Our target is a fluoroacetyl-CoA thioesterase from the Colletotrichum gloeosporioides species complex, possibly a single domain of it. The site is a stretch of exposed strands flanked by helices, where nonpolar side chains lie among lysines and arginines.

Here is the target: MAMSALGIDTSSSASFRVKPTDLASAISTDPQDEFPSVFATSGLVTILKITSVRVLKPYLEPGQLSVGVTVDVSHTAPTPGDALVTAEATYKAKEGKRFVFDVLASNEGARFGVAVHKRAVVDAQRLLVGAKKRVADSPSQSA

And here is our starting design, a 78-residue minibinder: SNADYLGNPPSREQLEIILKLARILMESKSREEFVRRLAELMREYGVGETREAKEIIRAAERGEDREKVIREAIQLMV

The predicted pose of the binder on its target:
Amino acid sequence: MAMSALGIDTSSSASFRVKPTDLASAISTDPQDEFPSVFATSGLVTILKITSVRVLKPYLEPGQLSVGVTVDVSHTAPTPGDALVTAEATYKAKEGKRFVFDVLASNEGARFGVAVHKRAVVDAQRLLVGAKKRVADSPSQSA
Amino acid sequence: SNADYLGNPPSREQLEIILKLARILMESKSREEFVRRLAELMREYGVGETREAKEIIRAAERGEDREKVIREAIQLMV
Repeated sequence: MAMSALGIDTSSSASFRVKPTDLASAISTDPQDEFPSVFATSGLVTILKITSVRVLKPYLEPGQLSVGVTVDVSHTAPTPGDALVTAEATYKAKEGKRFVFDVLASNEGARFGVAVHKRAVVDAQRLLVGAKKRVADSPSQSA
Repeated sequence: SNADYLGNPPSREQLEIILKLARILMESKSREEFVRRLAELMREYGVGETREAKEIIRAAERGEDREKVIREAIQLMV
């Protein structure tokens, strides 16, 4: 499949169970931070990205991958642990080299997240070669 | 191709994920170590229970090309 076949309003959805490790309280590494036991905004961003990738991936050519460029997210309601959340990503526009997605997140039909997410398509080999060089040029500090 | 160019530099968080994946690729001495470290990283970033993560781990367990596996992980996590 080629990127030219990606049409406006192509969409994908995904469902995710909120795990204990997805809670804001579980993400803190300092107990003094007192984060609440609700779905973290970082987890919301993660499911927005994954769902957007599901829209793009069938249209990528061999050797291509997509990466996130921006996420403009509103996290509008708390969602408890063990909730089943659903994200729906819709391709809305191409702005230069960026693919623009509207993404909605809901729990049992109630919207709790709205985002505009932009992704770029990159050459996978160039990205990975660059990353391997940075690792090779940086002393490993594995203990 | 210009279409494979990222217009903005990756964020600090994106770069951290990419470098962690590259380190797993370069440092793992065995298939078992590669699979373990990759699964642990996916869990750390909240994607371990996704369909995509499970497919990636199964490919790693089968011994598929590690660079291909890492490319899939980058796309899932970045």

All the structures come from models, and every effect on binding is predicted by scoring those interfaces, not measured. We compare each trial with the best design so far, the reference. Substitutions are always in the binder, and the residues they touch belong to the target.

We begin with L to W at position 25 and I to Y at position 74. The leucine, in binder helix 2, rests against L128 and K132; the isoleucine, in helix 5, against L65 and L127. This variant is a much poorer predicted binder, and we drop it. It cannot be placed reliably on the target. The rings may be too bulky, but we cannot blame either alone.

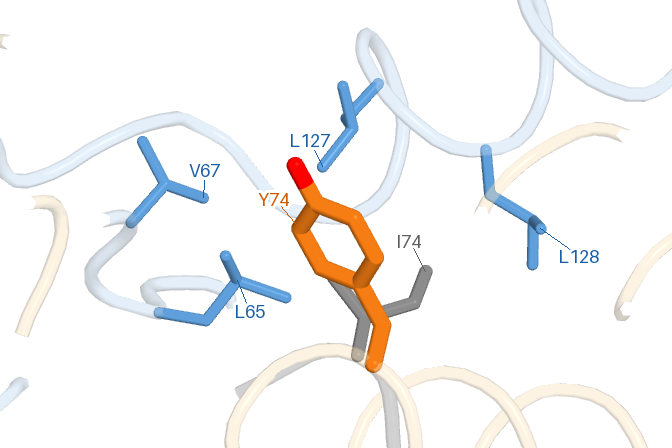
I to Y at position 74, overlaid on the earlier pose near L65, V67, L127 and L128, with the old side chain gray, the new orange and target residues blue. In every panel, a dashed line is a polar contact in that particular model; the text goes by what most predictions agree on, which may be fewer bonds.

Next comes E to K at position 64, a loop residue with no consistent target contact. Predicted binding is essentially unchanged, so the reference stays. The lysine finds no partner either, which probably explains why reversing the charge matters so little.

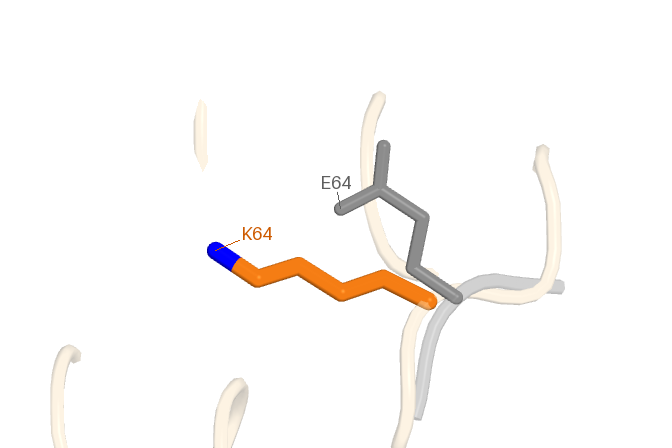
E to K at position 64, with no target residue close enough to draw.

Now take E to D at position 52, in helix 4. The glutamate lies against R54 and forms a salt bridge with it. We get a comparable predicted binder and keep the glutamate. Aspartate preserves the bridge, so charge seems to matter more than length. Elsewhere, binder T50 reaches I50, and binder E27 loses its hydrogen bond to S140.

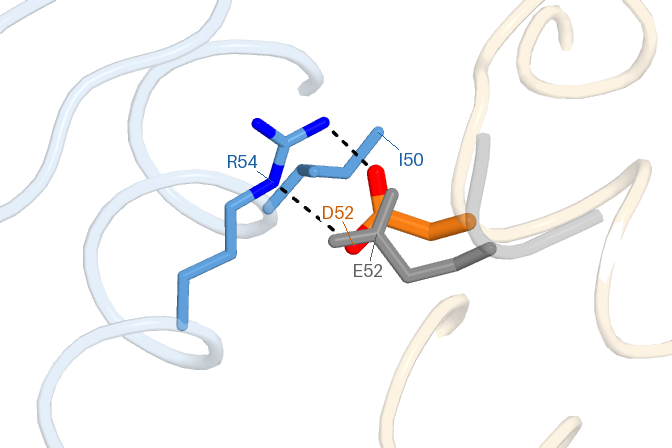
E to D at position 52, beside I50 and R54.

What about R to W at position 71, where the arginine in helix 5 touches A124? The variant is neither a better nor a poorer predicted binder, and we leave it. Tryptophan spreads across G63, A124 and Q125, and binder I70 meets L128. Wider contact brings no evident gain here.

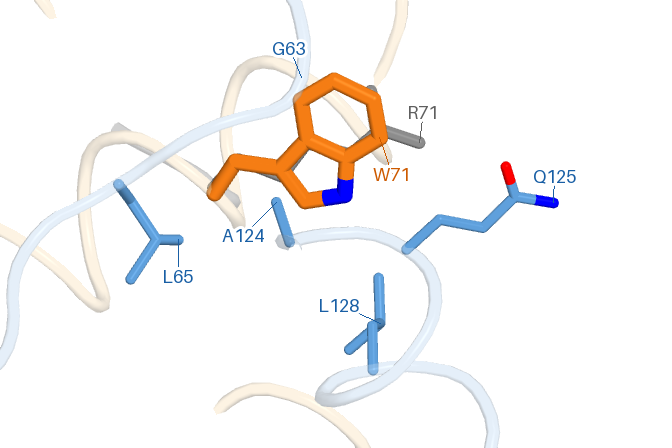
R to W at position 71, with G63, L65, A124, Q125 and L128.

Along the same helix, we try Q to L at position 75. The glutamine nestles against V53 and L65 and hydrogen-bonds to S66, including its backbone. The result is a poorer predicted binder, so glutamine stays. Leucine sits by G63 and A124 instead. Its side chain cannot hydrogen-bond, which likely costs the binder an anchor on the strand.

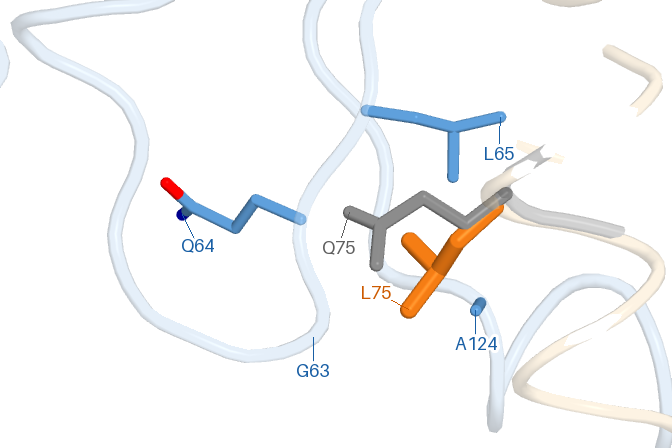
Q to L at position 75, the old binder overlaid on the new pose, near G63, Q64, L65 and A124.

We turn to G to S at position 46, a loop residue that only grazes D22 and T46. The prediction hardly moves, and neither does the reference. Serine remains just as peripheral, apparently offering the target nothing new.

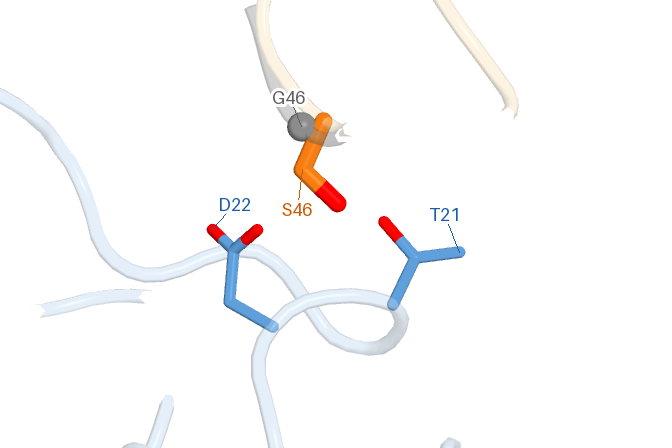
G to S at position 46, near T21 and D22.

This trial pairs D to L at position 4 with E to D at position 49. The aspartate, in helix 1, brushes V121 and V122; the glutamate, in a loop, leans on K19. Together they give a better predicted binder, our new reference. L4 settles against G130, and D49 adds a salt bridge with K19, while binder V47 leaves I50. Either the nonpolar contact or the charge pair could help; this trial cannot separate them.

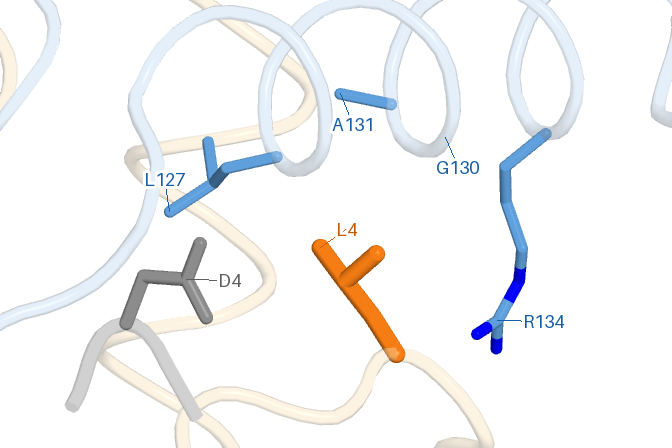
D to L at position 4, the old binder overlaid on the new pose, near L127, G130, A131 and R134.

Consider R to N at position 51, in helix 4, where the arginine sits near the similarly charged R54. Out comes a poorer predicted binder, and we retain arginine. Asparagine makes no lasting target contact. Removing a repulsion would ordinarily help, so the contacts do not explain this result.

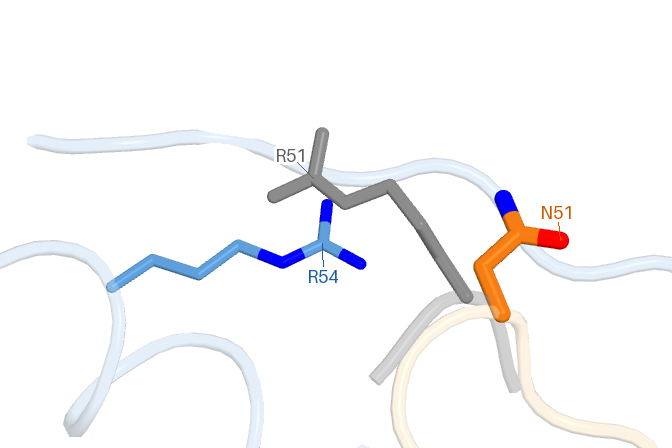
R to N at position 51, beside R54.

In helix 2, we combine L to V at position 25 with M to I at position 26. The leucine touches L128 and K132; the methionine, K132, V135 and A136. The pair makes a poorer predicted binder and is set aside. Valine falls out of contact and isoleucine misses A136, although binder A22 picks up K132. Shorter reach may be responsible, or the weaker helix preference of beta-branched residues; neither substitution is isolated.

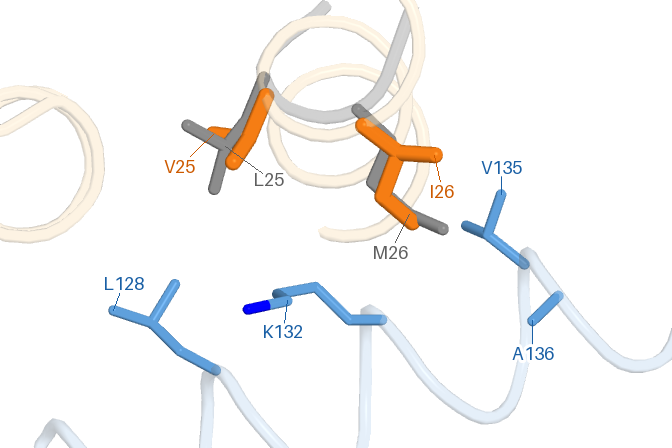
L to V at position 25 and M to I at position 26, facing L128, K132, V135 and A136.

We return to the loop for D to R at position 49, where aspartate is bridged to K19. As a predicted binder this is about level with the reference, so aspartate remains. Arginine still touches K19, but forms a salt bridge with D22 and a hydrogen bond to the R17 backbone. This patch seems to offer partners for either charge.

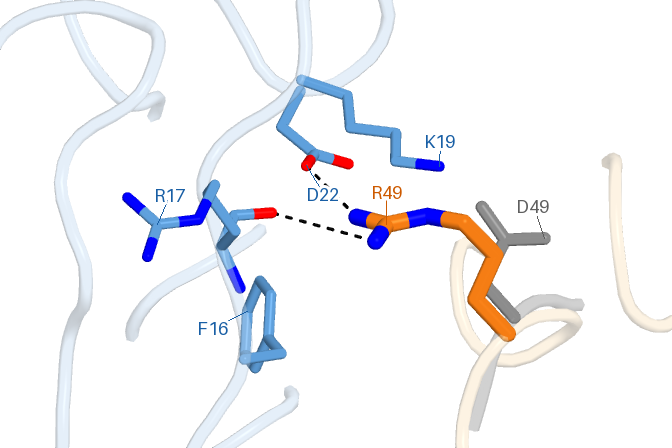
D to R at position 49, with F16, R17, K19 and D22.

Now we make L to D at position 19, in helix 2. The leucine lies against A131 and R134. Here we obtain a better predicted binder and carry it forward. Aspartate gives up A131 but stays against R134, now with a salt bridge, the likely source of the gain. Meanwhile binder L4 meets R126 and L127, and binder L15 slips off R134.

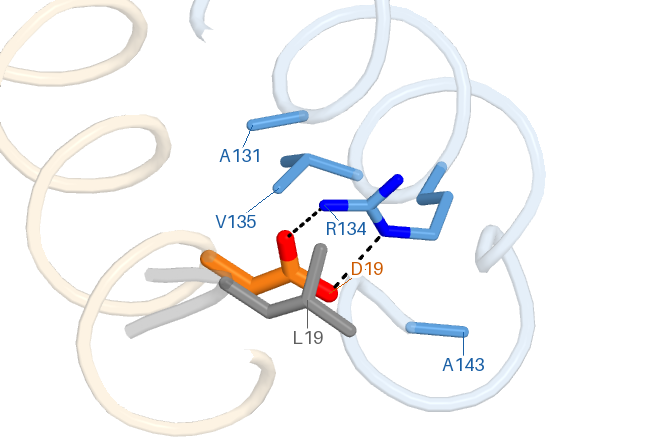
L to D at position 19, with A131, R134, V135 and A143.

Then comes L to A at position 4, trimming the leucine that touches R126 and L127. The variant is a similar predicted binder, and we keep leucine. Alanine loses those contacts, and binder D49 loses its bridge to K19. Neither interaction therefore looks essential.

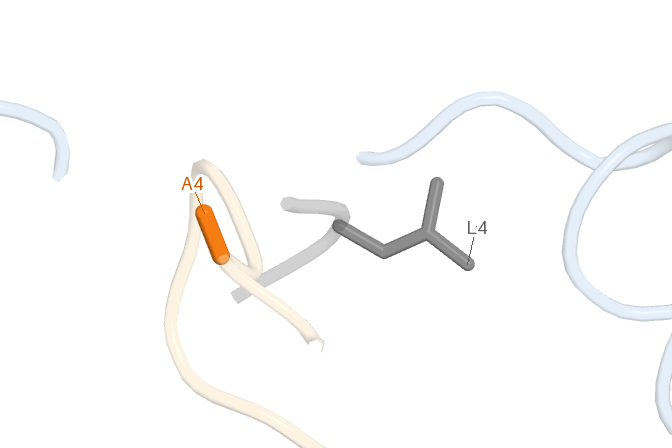
L to A at position 4, the old binder overlaid on the new pose, with no target residue close enough to draw.

Our next substitution is P to V at position 9, a loop residue without a regular target partner. A better predicted binder results and becomes the reference. Valine has no regular partner either, but binder N8 now meets A120 and binder P10 meets L127, while binder L4 leaves R126 and L127. Perhaps releasing proline's backbone constraint lets the neighbours settle more favorably.

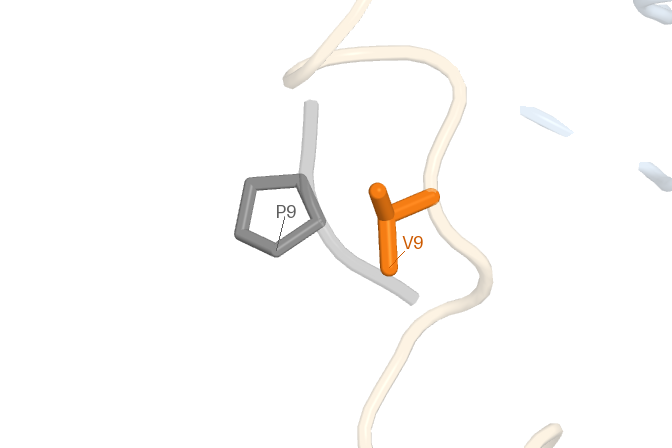
P to V at position 9, with no target residue close enough to draw.

We try L to Y at position 15 alongside M to A at position 77. The leucine, in helix 2, skims R134; the methionine, in helix 5, skims K49. We see no real change in predicted binding, and the reference stands. Tyrosine rests against R134, while alanine stays marginal. Gains elsewhere, including a backbone hydrogen bond from binder V78 to R119, may offset the loss of binder N8's contact with A120 and a hydrogen bond from binder Q75 to S66.

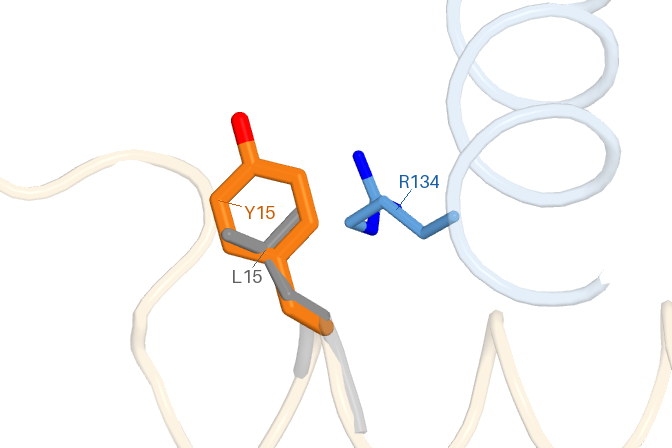
L to Y at position 15, beside R134.

Now take N to Y at position 8 with L to R at position 76. The asparagine, in helix 1, touches A120; the leucine, in helix 5, touches I50. This is a far poorer predicted binder, and we discard it. Tyrosine contacts V67, V69, A120 and V122, but arginine finds no stable partner, and the binder shifts. Binder Q14 loses its hydrogen bond to G68, and binder P10 and D49 come away from L127 and K19. The ring may displace the binder, or the charge may suit nonpolar I50 badly, or both.

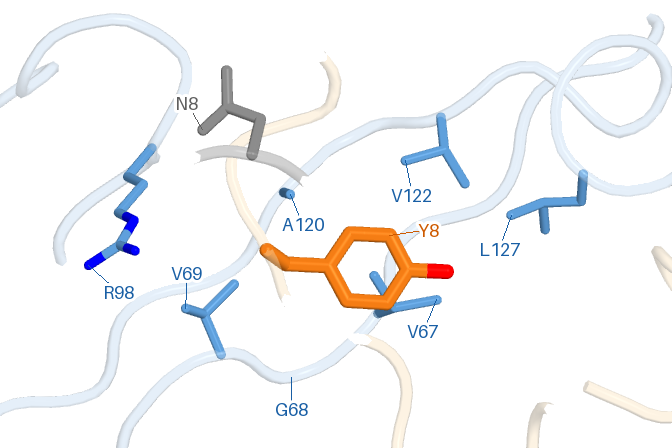
N to Y at position 8, with V67, G68, V69, R98, A120, V122 and L127.

We revisit helix 2 with D to N at position 19, where aspartate forms its salt bridge with R134. The substitution yields a much poorer predicted binder, so aspartate stays. Asparagine manages only a hydrogen bond to R134, and binder N8 and P10 lose A120 and L127. Since aspartate beats both leucine and the similarly shaped asparagine, its negative charge is probably what counts.

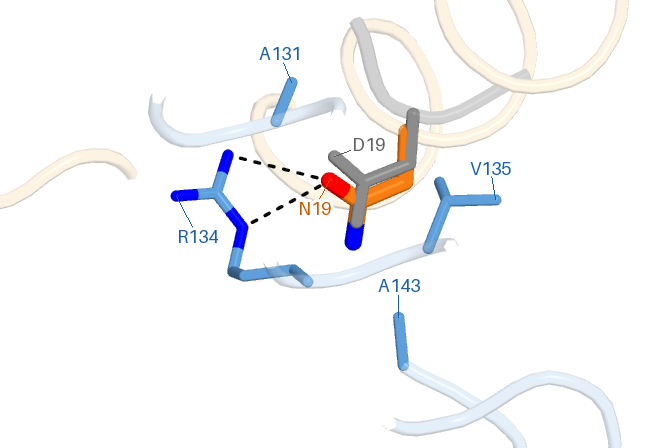
D to N at position 19, with A131, R134, V135 and A143.

The best design overall carries D to L at position 4, P to V at position 9, L to D at position 19 and E to D at position 49. It is a far better predicted binder than the start, with a confidently modelled interface.

Its sequence is: SNALYLGNVPSREQLEIIDKLARILMESKSREEFVRRLAELMREYGVGDTREAKEIIRAAERGEDREKVIREAIQLMV

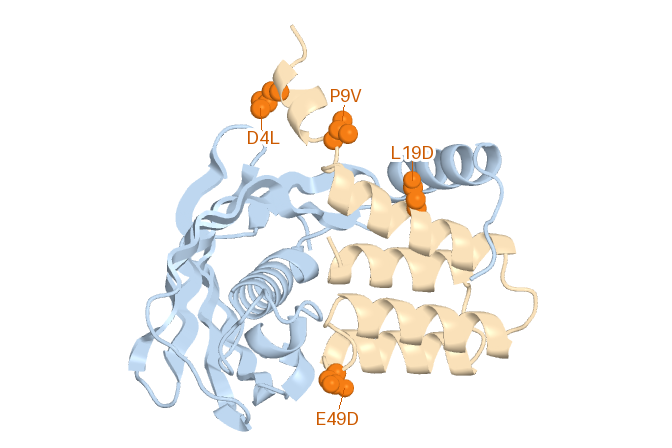
The whole final complex, target pale blue and binder pale orange, with side chains that differ from the start as orange spheres.

So what does this target want? The predictions favor a negative charge at binder position 19, facing R134, and glutamine at 75, hydrogen-bonding to S66. They prefer valine to proline at 9 and, for unclear reasons, arginine to asparagine at 51.

The modelled nonpolar contacts come from binder L25 and M26 along the target's helix from L128 to A136, and from binder I74 and L76 against L65 and I50. These were changed only in pairs, but the results favor keeping them. Binder Q14 and V78 hydrogen-bond to the G68 backbone, while binder E52, E67 and E72 pair with R54, K132 and K57. Of those, only 52 was varied, and either acid serves. Positions 4, 46, 49, 64 and 71 appear more tolerant.

The predictions argue against losing the charge at 19 or the hydrogen bonds at 75, and against the tested pairs: aromatics at 25 and 74, beta-branched residues at 25 and 26, and tyrosine at 8 with arginine at 76.